The surface this binder covers on cyanophycinase is an exposed strand edge, lined with hydrophobic side chains and flanked by acidic ones. Beside it lie a glutamine, a histidine and a pair of arginines. The binder is a 70-residue minibinder that meets this surface with its own strands and a helix.

Target sequence: MSPGLAMIPDVIVDQHFAERGRLGRLLGAVAHNPKSLGIGIDEDTAVLVEPNRQLEVFGSGAVYIIDGREVTASNITDARPDQTLSMFGVTLHVLSAGDRFDLGTHTPMRGGIRT

Starting binder: GGASPTVEAELIGEDEVELDAHILIRAKSADEARREANRLKRRAVASAKAAGIKKVRSPAMVVLYTPSSN

Folding the sequences together gives this model.
């Protein structure tokens, strides 16, 4: 079965994120679907998603959350495939092990102390 | 509890792969779900190495956790 059957509603996930320099492609995906959160997950890092739509980070790297809800401008609708994307007003959160995020309210939270 | 892992491999060099995992876990607690995800991570890495891959990049994982009844 494809990854789509395990997908989190309203979220776009990209994996091995910092290691492959994938920020640009995740920004493009968010510009195309600005109501969706972009979530970039580093190597050896995980998000644990609970039914209440909160997630918690565990593992050795970072999770990057790209929120385009307040984007004021982009060229996504006019851009040709070879044009550089522009976006104004993107919010970025960088989470490490033990940090949490509420996917419904788009808010980060500290979790308890994790080892 | 149980787990339904999907693990994908991407070749990024002659002897190097990246692993991605999407895991559905039913468990009694979030701590148990994290432990099970880490066991599945280790199994996936070990399997790739046993298949002859010299460099295996440890998975980036999405874990969907569902609590078991208490």
């Amino acid at each position: 079965m494809s990854p789509g059957l395990a997908m989190i509603p309203d979220v776009i996930v990209d994996q091995h994120f910092a290691e492959r320099g994938r920020l640009g492609r995740l920004l493009g995906a968010v510009a195309h679907n600005p109501k969706s959160l972009g979530i970039g997950i580093d190597e050896d890092t995980a998000v644990l998603v609970e039914p209440n739509r909160q997630l918690e980070v565990f593992g050795s790297g970072a999770v990057y959350i790209i929120d385009g809800r307040e984007v004021t401008a982009s060229n996504i609708t006019d851009a040709r495939p070879d044009q550089t994307l522009s976006m104004f007003g993107v919010t970025l959160h960088v989470l490490s092990a033990g940090d949490r995020f509420d996917l419904g309210t788009h808010t980060p939270m500290r979790g308890g102390i994790r080892t | 509890g149980g787990a339904s892992p999907t693990v994908e491999a991407e070749l990024i060099g002659e002897d190097e792969v990246e692993l991605d995992a999407h895991i559905l876990i039913r468990a009694k607690s979030a701590d148990e779900a994290r432990r099970e995800a880490n066991r599945l991570k280790r199994r996936a890495v070990a399997s790739a190495k046993a298949a002859g891959i010299k460099k295996v990049r440890s998975p980036a994982m999405v874990v969907l956790y569902t609590p078991s009844s208490n």

Every structure and binding outcome here comes from a computer model, and none has been measured.

At the start, the binder's third strand pairs with the target's edge: binder M61, V63 and Y65 make backbone hydrogen bonds along target T45, V47 and V49. The second strand meets target Q15 and H16, while the helix rests on target F58. Each candidate is built from, and compared with, the best design so far, the incumbent.

Can you tell me if I12A, R57V, P59L and L64I together compromise binding? Prediction: Yes, severely. The model cannot place this candidate reliably. In the incumbent, loop residue R57 forms a salt bridge with target E43, P59 bonds to the backbone of target D44, and L64 rests against target I8 and V49. Valine cannot keep that bridge, though any of the edits could share the blame.

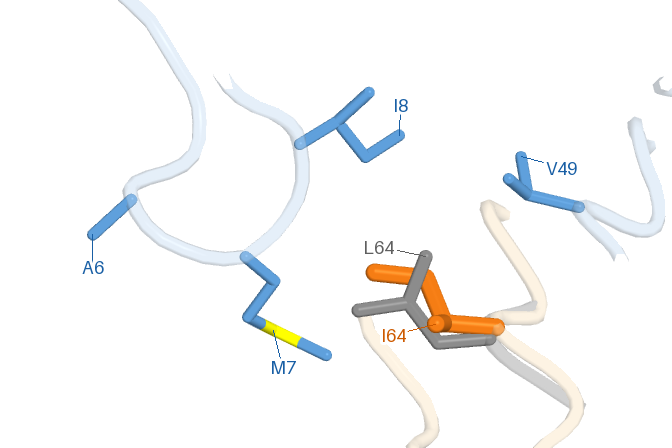
Binder edit L64I beside target A6, M7, I8 and V49, with the old side chain gray, the new one orange and target residues blue. These views use one predicted model apiece and draw its polar contacts as dashes; the text goes by what most predictions agree on, which may be fewer bonds.

What verdict would you give A30K with S58P for binding the target? Prediction: Favourable; binding goes up. On the helix, A30 hardly reaches target L48 and E50. Lysine lies against both and forms salt bridges with target E50 and E56. In the loop, proline gives up serine's side-chain hydrogen bond to target D44, keeps the backbone one and adds contact with target E43. Charge pairing and a stiffer loop may both help. Both edits carry forward.

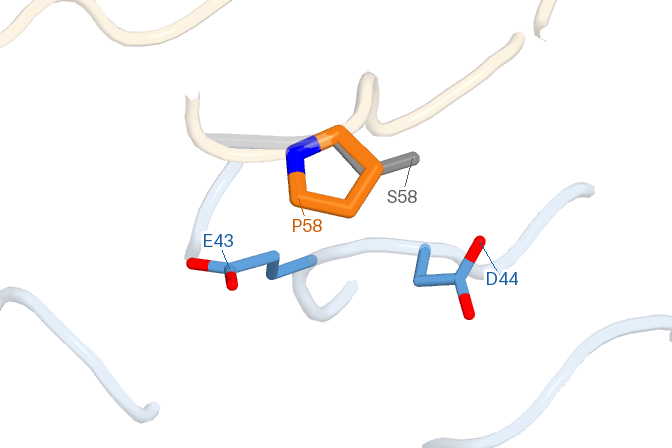
Binder edit S58P beside target E43 and D44.

Up, down or flat: how does the D20S, T66R candidate affect binding? Prediction: Flat. On the second strand, D20 touches target Q15 and hydrogen-bonds to target H16, whereas serine only grazes them. Position 66 stays at the fringe as either threonine or arginine. The aspartate's bond looks dispensable, and the incumbent stays.

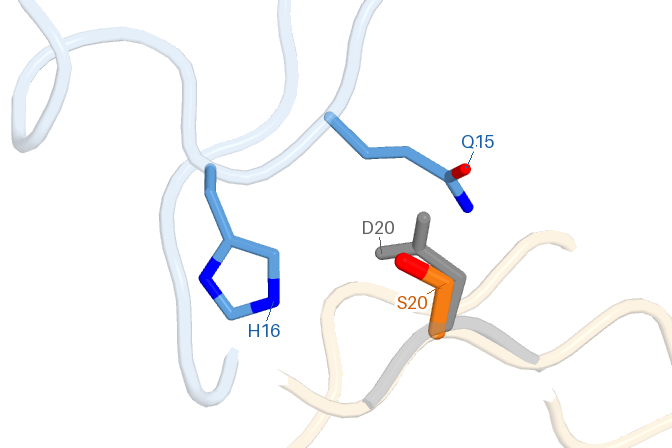
Binder edit D20S beside target Q15 and H16.

Does the binder bind the target better with I12T, L19F, I23V and P67F? Prediction: No, far worse. On the first strand, T12 gains a hydrogen bond to target R20. Binder F19 keeps the backbone bond to target H16, and position 23 remains off the interface. But F67 loses proline's contact with target P51, and binder P58 loses its backbone bond to target D44, suggesting that the third strand loosens at both ends.

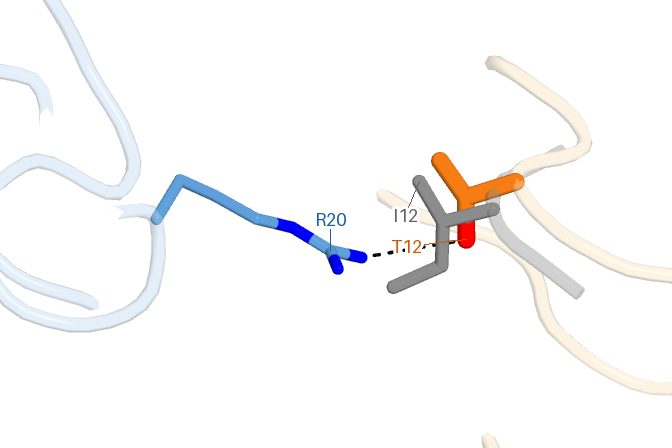
Binder edit I12T beside target R20.

Consider I12V, E18D, L24Y and Y65V. Do they raise, lower or preserve binding? Prediction: They lower it sharply. Binder D18 still bridges to target R20, which V12 now touches. Y24 still meets target M7, and V65 keeps tyrosine's contacts with target L48 and V49. With so much preserved, the contacts do not explain the drop.

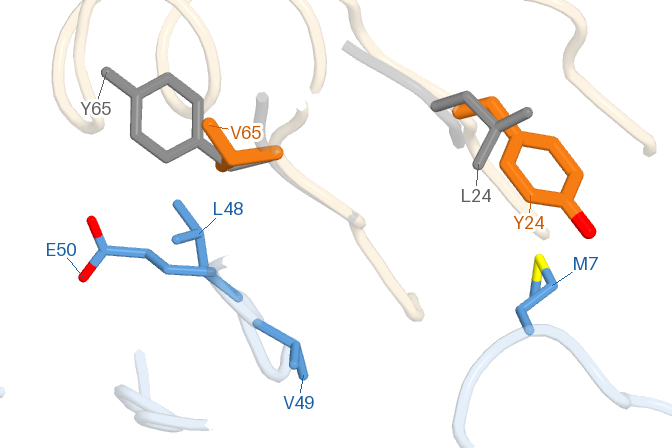
Binder edits Y65V and L24Y with target M7, L48, V49 and E50.

Do K41E and Y65H make this binder stickier to the target? Prediction: No, less sticky. On the helix, K41 forms a salt bridge with target D44, and glutamate puts a negative charge there instead. Binder H65 gains a hydrogen bond to target E50, but binder K30 loses its bridge to that same residue. Repulsion is a plausible cause, though the two edits cannot be separated.

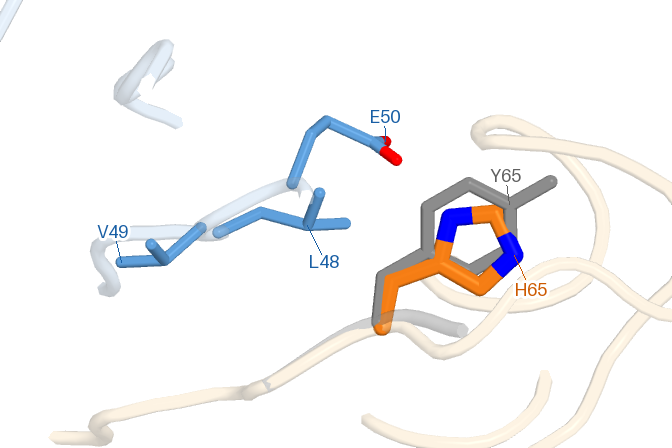
Binder edit Y65H beside target L48, V49 and E50.

Would you say I12A, H22L, L24F and A60R compromise binding? Prediction: Yes, badly. No dependable bound arrangement emerges. In the incumbent, H22 and L24 lie against target M7, and the small A60 on the third strand tucks against target Q15 and I41. Arginine may be too large for that space, although it is only one of four edits.

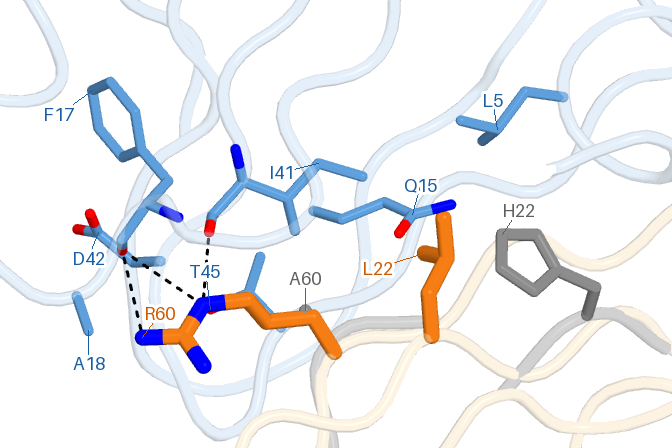
Binder edits A60R and H22L with target residues including L5, Q15, I41 and D42.

What is your verdict on R34M with P58Y? Prediction: Unfavourable; binding goes down. Methionine keeps the helix's contact with target F58 and adds target L48, but binder A37 and M61 both come away from that phenylalanine. In the loop, tyrosine retains the backbone bond to target D44 while losing proline's contact with target E43. The new packing apparently fails to repay what is lost.

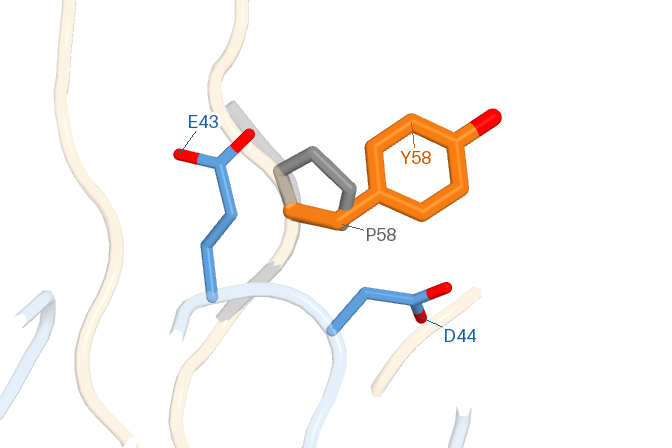
Binder edit P58Y beside target E43 and D44.

Does binding go up, go down or stay flat with P58F and Y65V? Prediction: Down, a long way. The model finds no convincing complex, so the new contacts are unknown. Binder P58 and Y65 sit near opposite ends of the paired strand, bonding to the backbones of target D44 and V49 respectively. Changing both may unsettle the pairing.

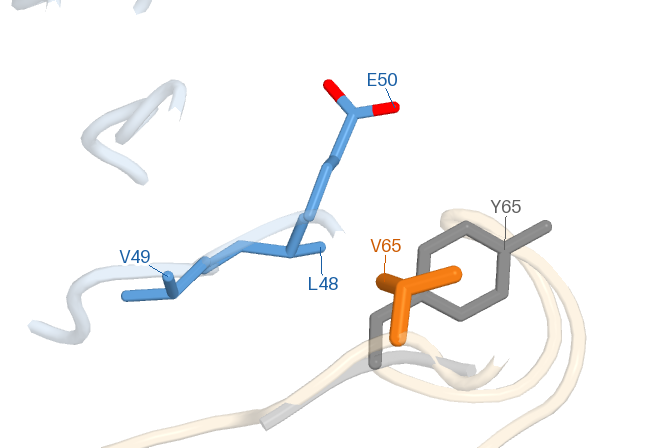
Binder edit Y65V beside target L48, V49 and E50.

Is the target bound better with R34W and R57F? Prediction: No, much worse. Tryptophan spreads from target F58 onto A46 and G59, while phenylalanine touches target R20 and E43 but cannot replace arginine's salt bridge to the latter. Binder A37 and M61 lose target F58, and binder P58 loses its backbone bond to target D44. The large rings seem to win contacts at their neighbours' expense.

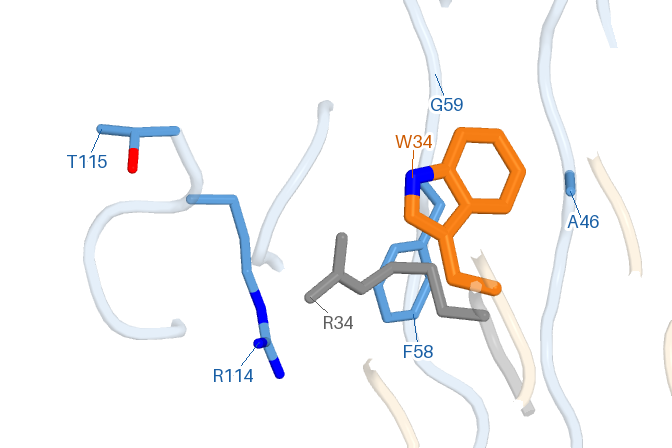
Binder edit R34W with target residues including A46, F58 and G59.

Take E10D, A60K, M61F and Y65L. Is binding raised, lowered or preserved? Prediction: Greatly lowered. This candidate has no trustworthy placement on the target. Binder E10 is marginal in the incumbent, but the other edits all fall on the paired strand, where M61 fits against target A46 and F58. Extra bulk at binder positions 60 and 61 could hold the backbones apart.

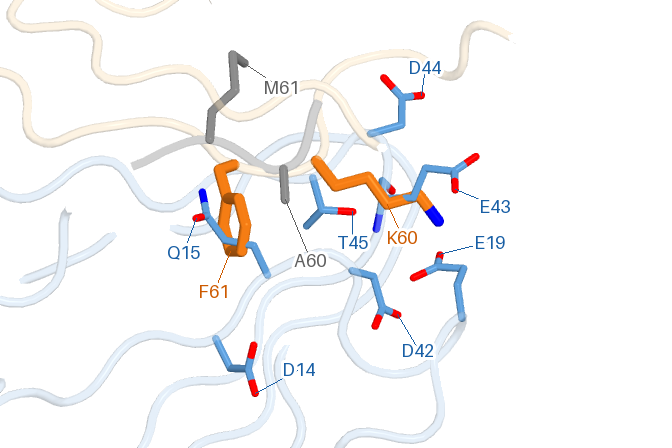
Binder edits A60K and M61F, laid onto the incumbent's pose, with target residues including Q15, D42, E43 and T45.

Is the binder stickier with D20S, H22L, R35E and N38L? Prediction: No, about equally sticky. Binder S20 hydrogen-bonds to target Q15 where aspartate bonded to H16, and position 22 shifts from target M7 to G4. On the helix, position 35 makes no lasting contact, and L38 touches target F58 just as asparagine does. These positions appear tolerant, but none of the edits is kept.

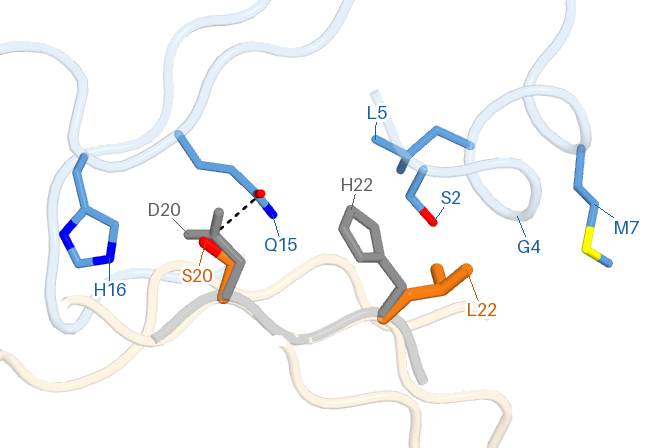
Binder edits H22L and D20S with target residues including G4, M7, Q15 and H16.

Can you tell whether I12L, A21V, K41R and L64R compromise binding? Prediction: Yes, heavily. Binder positions 12 and 21 only brush the target before and after. R41 keeps lysine's charge yet loses the salt bridge to target D44, so geometry may matter too. R64 still touches target V49, but trades hydrophobic contact with target M7 for a hydrogen bond to its backbone, possibly a poor exchange in a greasy patch.

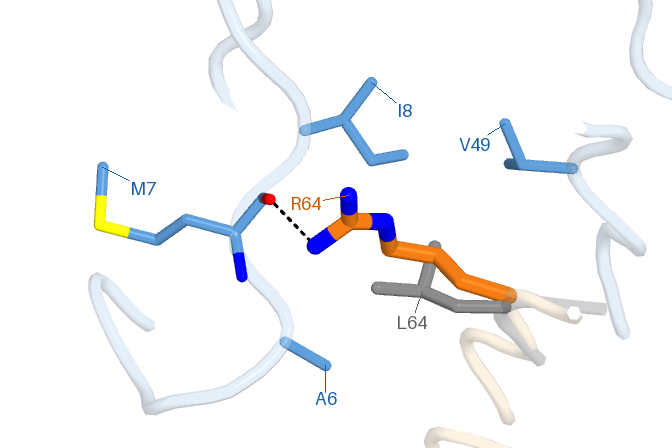
Binder edit L64R beside target A6, M7, I8 and V49.

How would you judge A60I with L64S for binding the target? Prediction: Unfavourable; binding falls. Isoleucine keeps alanine's contact with target Q15 and I41 and reaches target H16 and E43, but the backbone hydrogen bond to Q15 disappears. Binder S64 lets go of target M7 and scarcely reaches V49. Crowding at one site and lost hydrophobic cover at the other could both contribute.

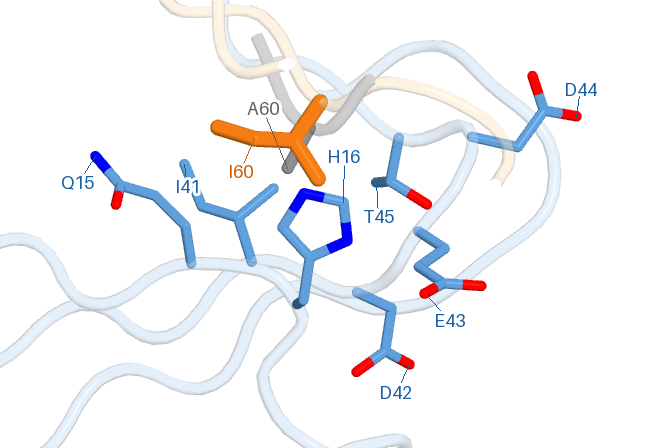
Binder edit A60I with target residues including Q15, H16, I41 and E43.

Up, down or flat: what do E14P, D20S, A21L and A60S do to binding? Prediction: Up. Binder S60 preserves alanine's packing and backbone bond, and adds hydrogen bonds to target Q15 and the backbone of target H16. A small hydroxyl plausibly suits this tight, partly polar spot. S20 keeps touching target Q15 but drops the bond to H16. Binder P14 and L21 make little or no target contact, though they could help through the fold. All four edits enter the new incumbent.

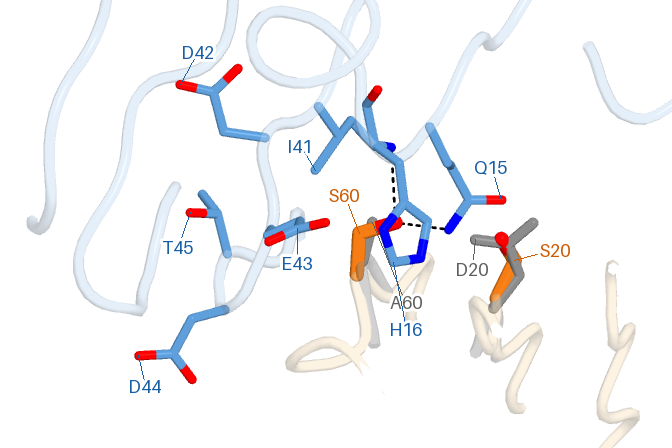
Binder edits A60S and D20S with target residues including Q15, H16 and I41.

Does the binder hold the target better with S60R and M61V? Prediction: No, worse. Arginine lies against target I41 and D42 but forfeits serine's hydrogen bonds. Valine maintains the strand pairing while falling short of target F58. Binder L19 also loses its backbone bond to target H16, as if the second strand were being pushed away.

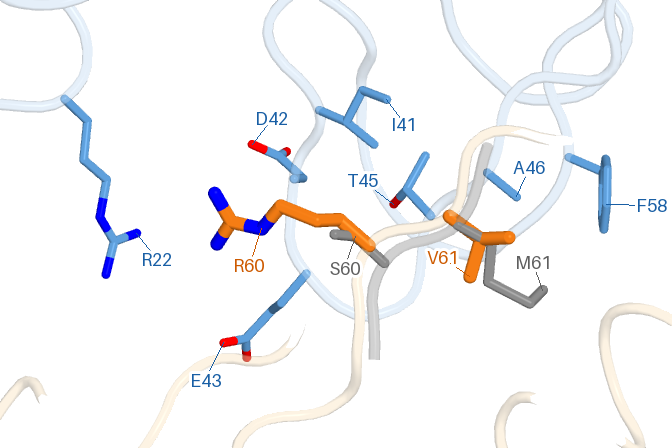
Binder edits S60R and M61V with target residues including I41, D42, A46 and F58.

Consider L19H with A37V. Does the pair raise, lower or preserve binding? Prediction: It lowers it. Histidine keeps the backbone bond to target H16, and valine on the helix meets target F58 more fully than alanine. The cost may lie elsewhere: binder E10 loses its bridge to target R22, binder P58 loses its backbone bond to target D44, and binder S60 swaps its side-chain bond to target Q15 for bonds to the target backbone at I41 and D42.

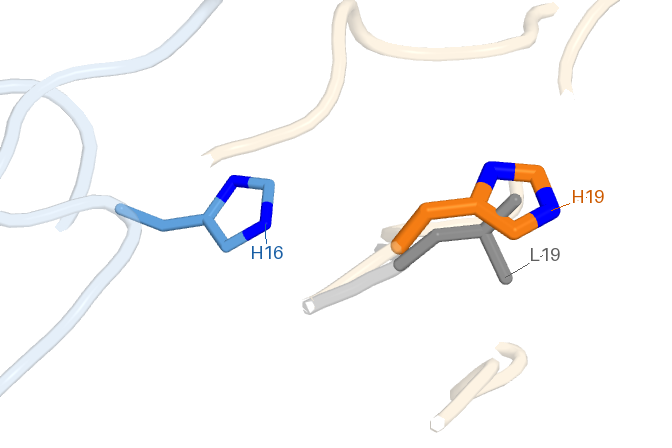
Binder edit L19H beside target H16.

Do I12E, H22M, R57T and P67G make the binder stickier? Prediction: No, far less sticky. Binder E12 gains a salt bridge to target R20, but T57 gives up the one to target E43. M22 touches target L5 in place of histidine's hydrogen bond to target Q15, and G67 loses contact with target P51. The new charge pair seems unable to offset these losses.

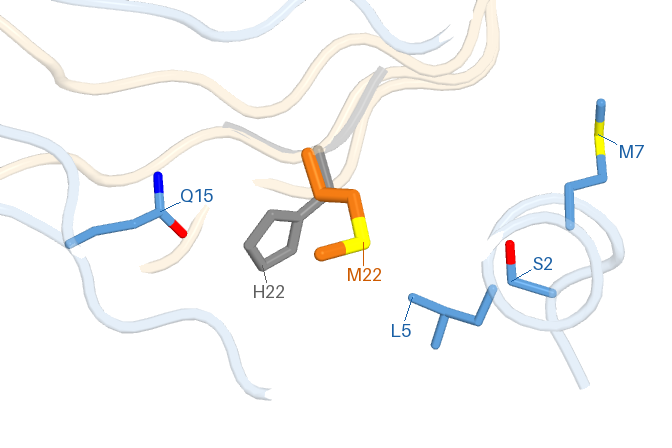
Binder edit H22M beside target S2, L5, M7 and Q15.

Can you tell me if E10Y, K30H, S60T and Y65V compromise binding? Prediction: Yes, by a wide margin. Binder Y10 loses the bridge to target R22, and H30 replaces lysine's bridges to target E50 and E56 with a hydrogen bond to E56. T60 keeps a side-chain bond to target Q15 but loses serine's other hydrogen bonds, while V65 retains tyrosine's contacts. The thinner polar network is a likely cause.

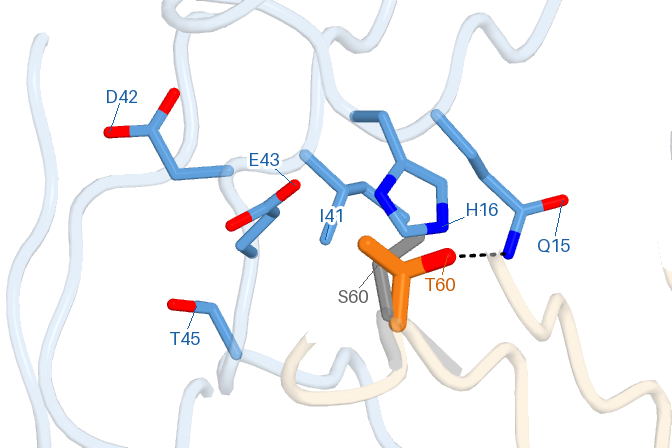
Binder edit S60T with target residues including Q15, H16 and I41.

The best design overall carries E14P, D20S, A21L, A30K, S58P and A60S. It is predicted to bind far better than the start, and its interface is modelled with confidence.

Final binder: GGASPTVEAELIGPDEVELSLHILIRAKSKDEARREANRLKRRAVASAKAAGIKKVRPPSMVVLYTPSSN

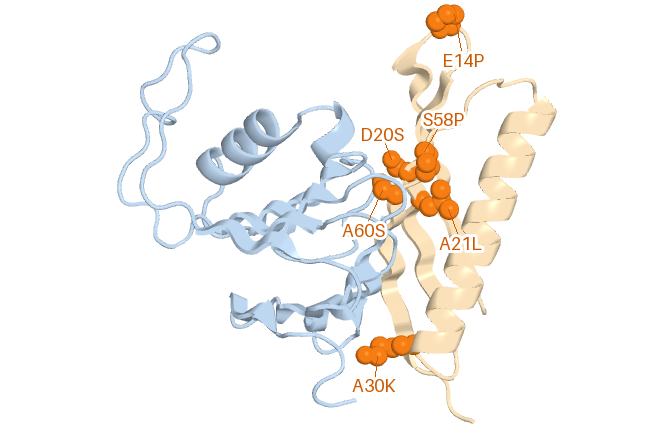
The whole final complex, with the target pale blue, the binder pale orange and side chains that differ from the start as orange spheres.

What does this target want from a binder? The predictions favour an undisturbed backbone pairing from binder positions 58 to 65, running along target D44 to V49. Hydrophobic side chains cover it: binder M61 and V63 against target F58, L64 against target M7, I8 and V49, Y65 against target L48, and P67 against target P51. Proline fares better than aromatic rings at binder position 58. Position 60 appears to need something small, with serine able to bond to target Q15 and H16.

Around that core, the predictions favour complementary charges. Binder K30, R34, K41 and R57 face target E50, E56, D44 and E43, while binder E10 and E18 face the target arginines R20 and R22.

Because the edits come in groups, the cautions are inferences. The predictions argue against anything larger than serine at binder position 60, against giving up those salt bridges, and against a polar residue at 64. Every candidate that replaces binder Y65 or I12 also fares worse, for reasons the contacts leave unclear. A new contact seems worth having mainly when the existing backbone bonds and charge pairs survive it.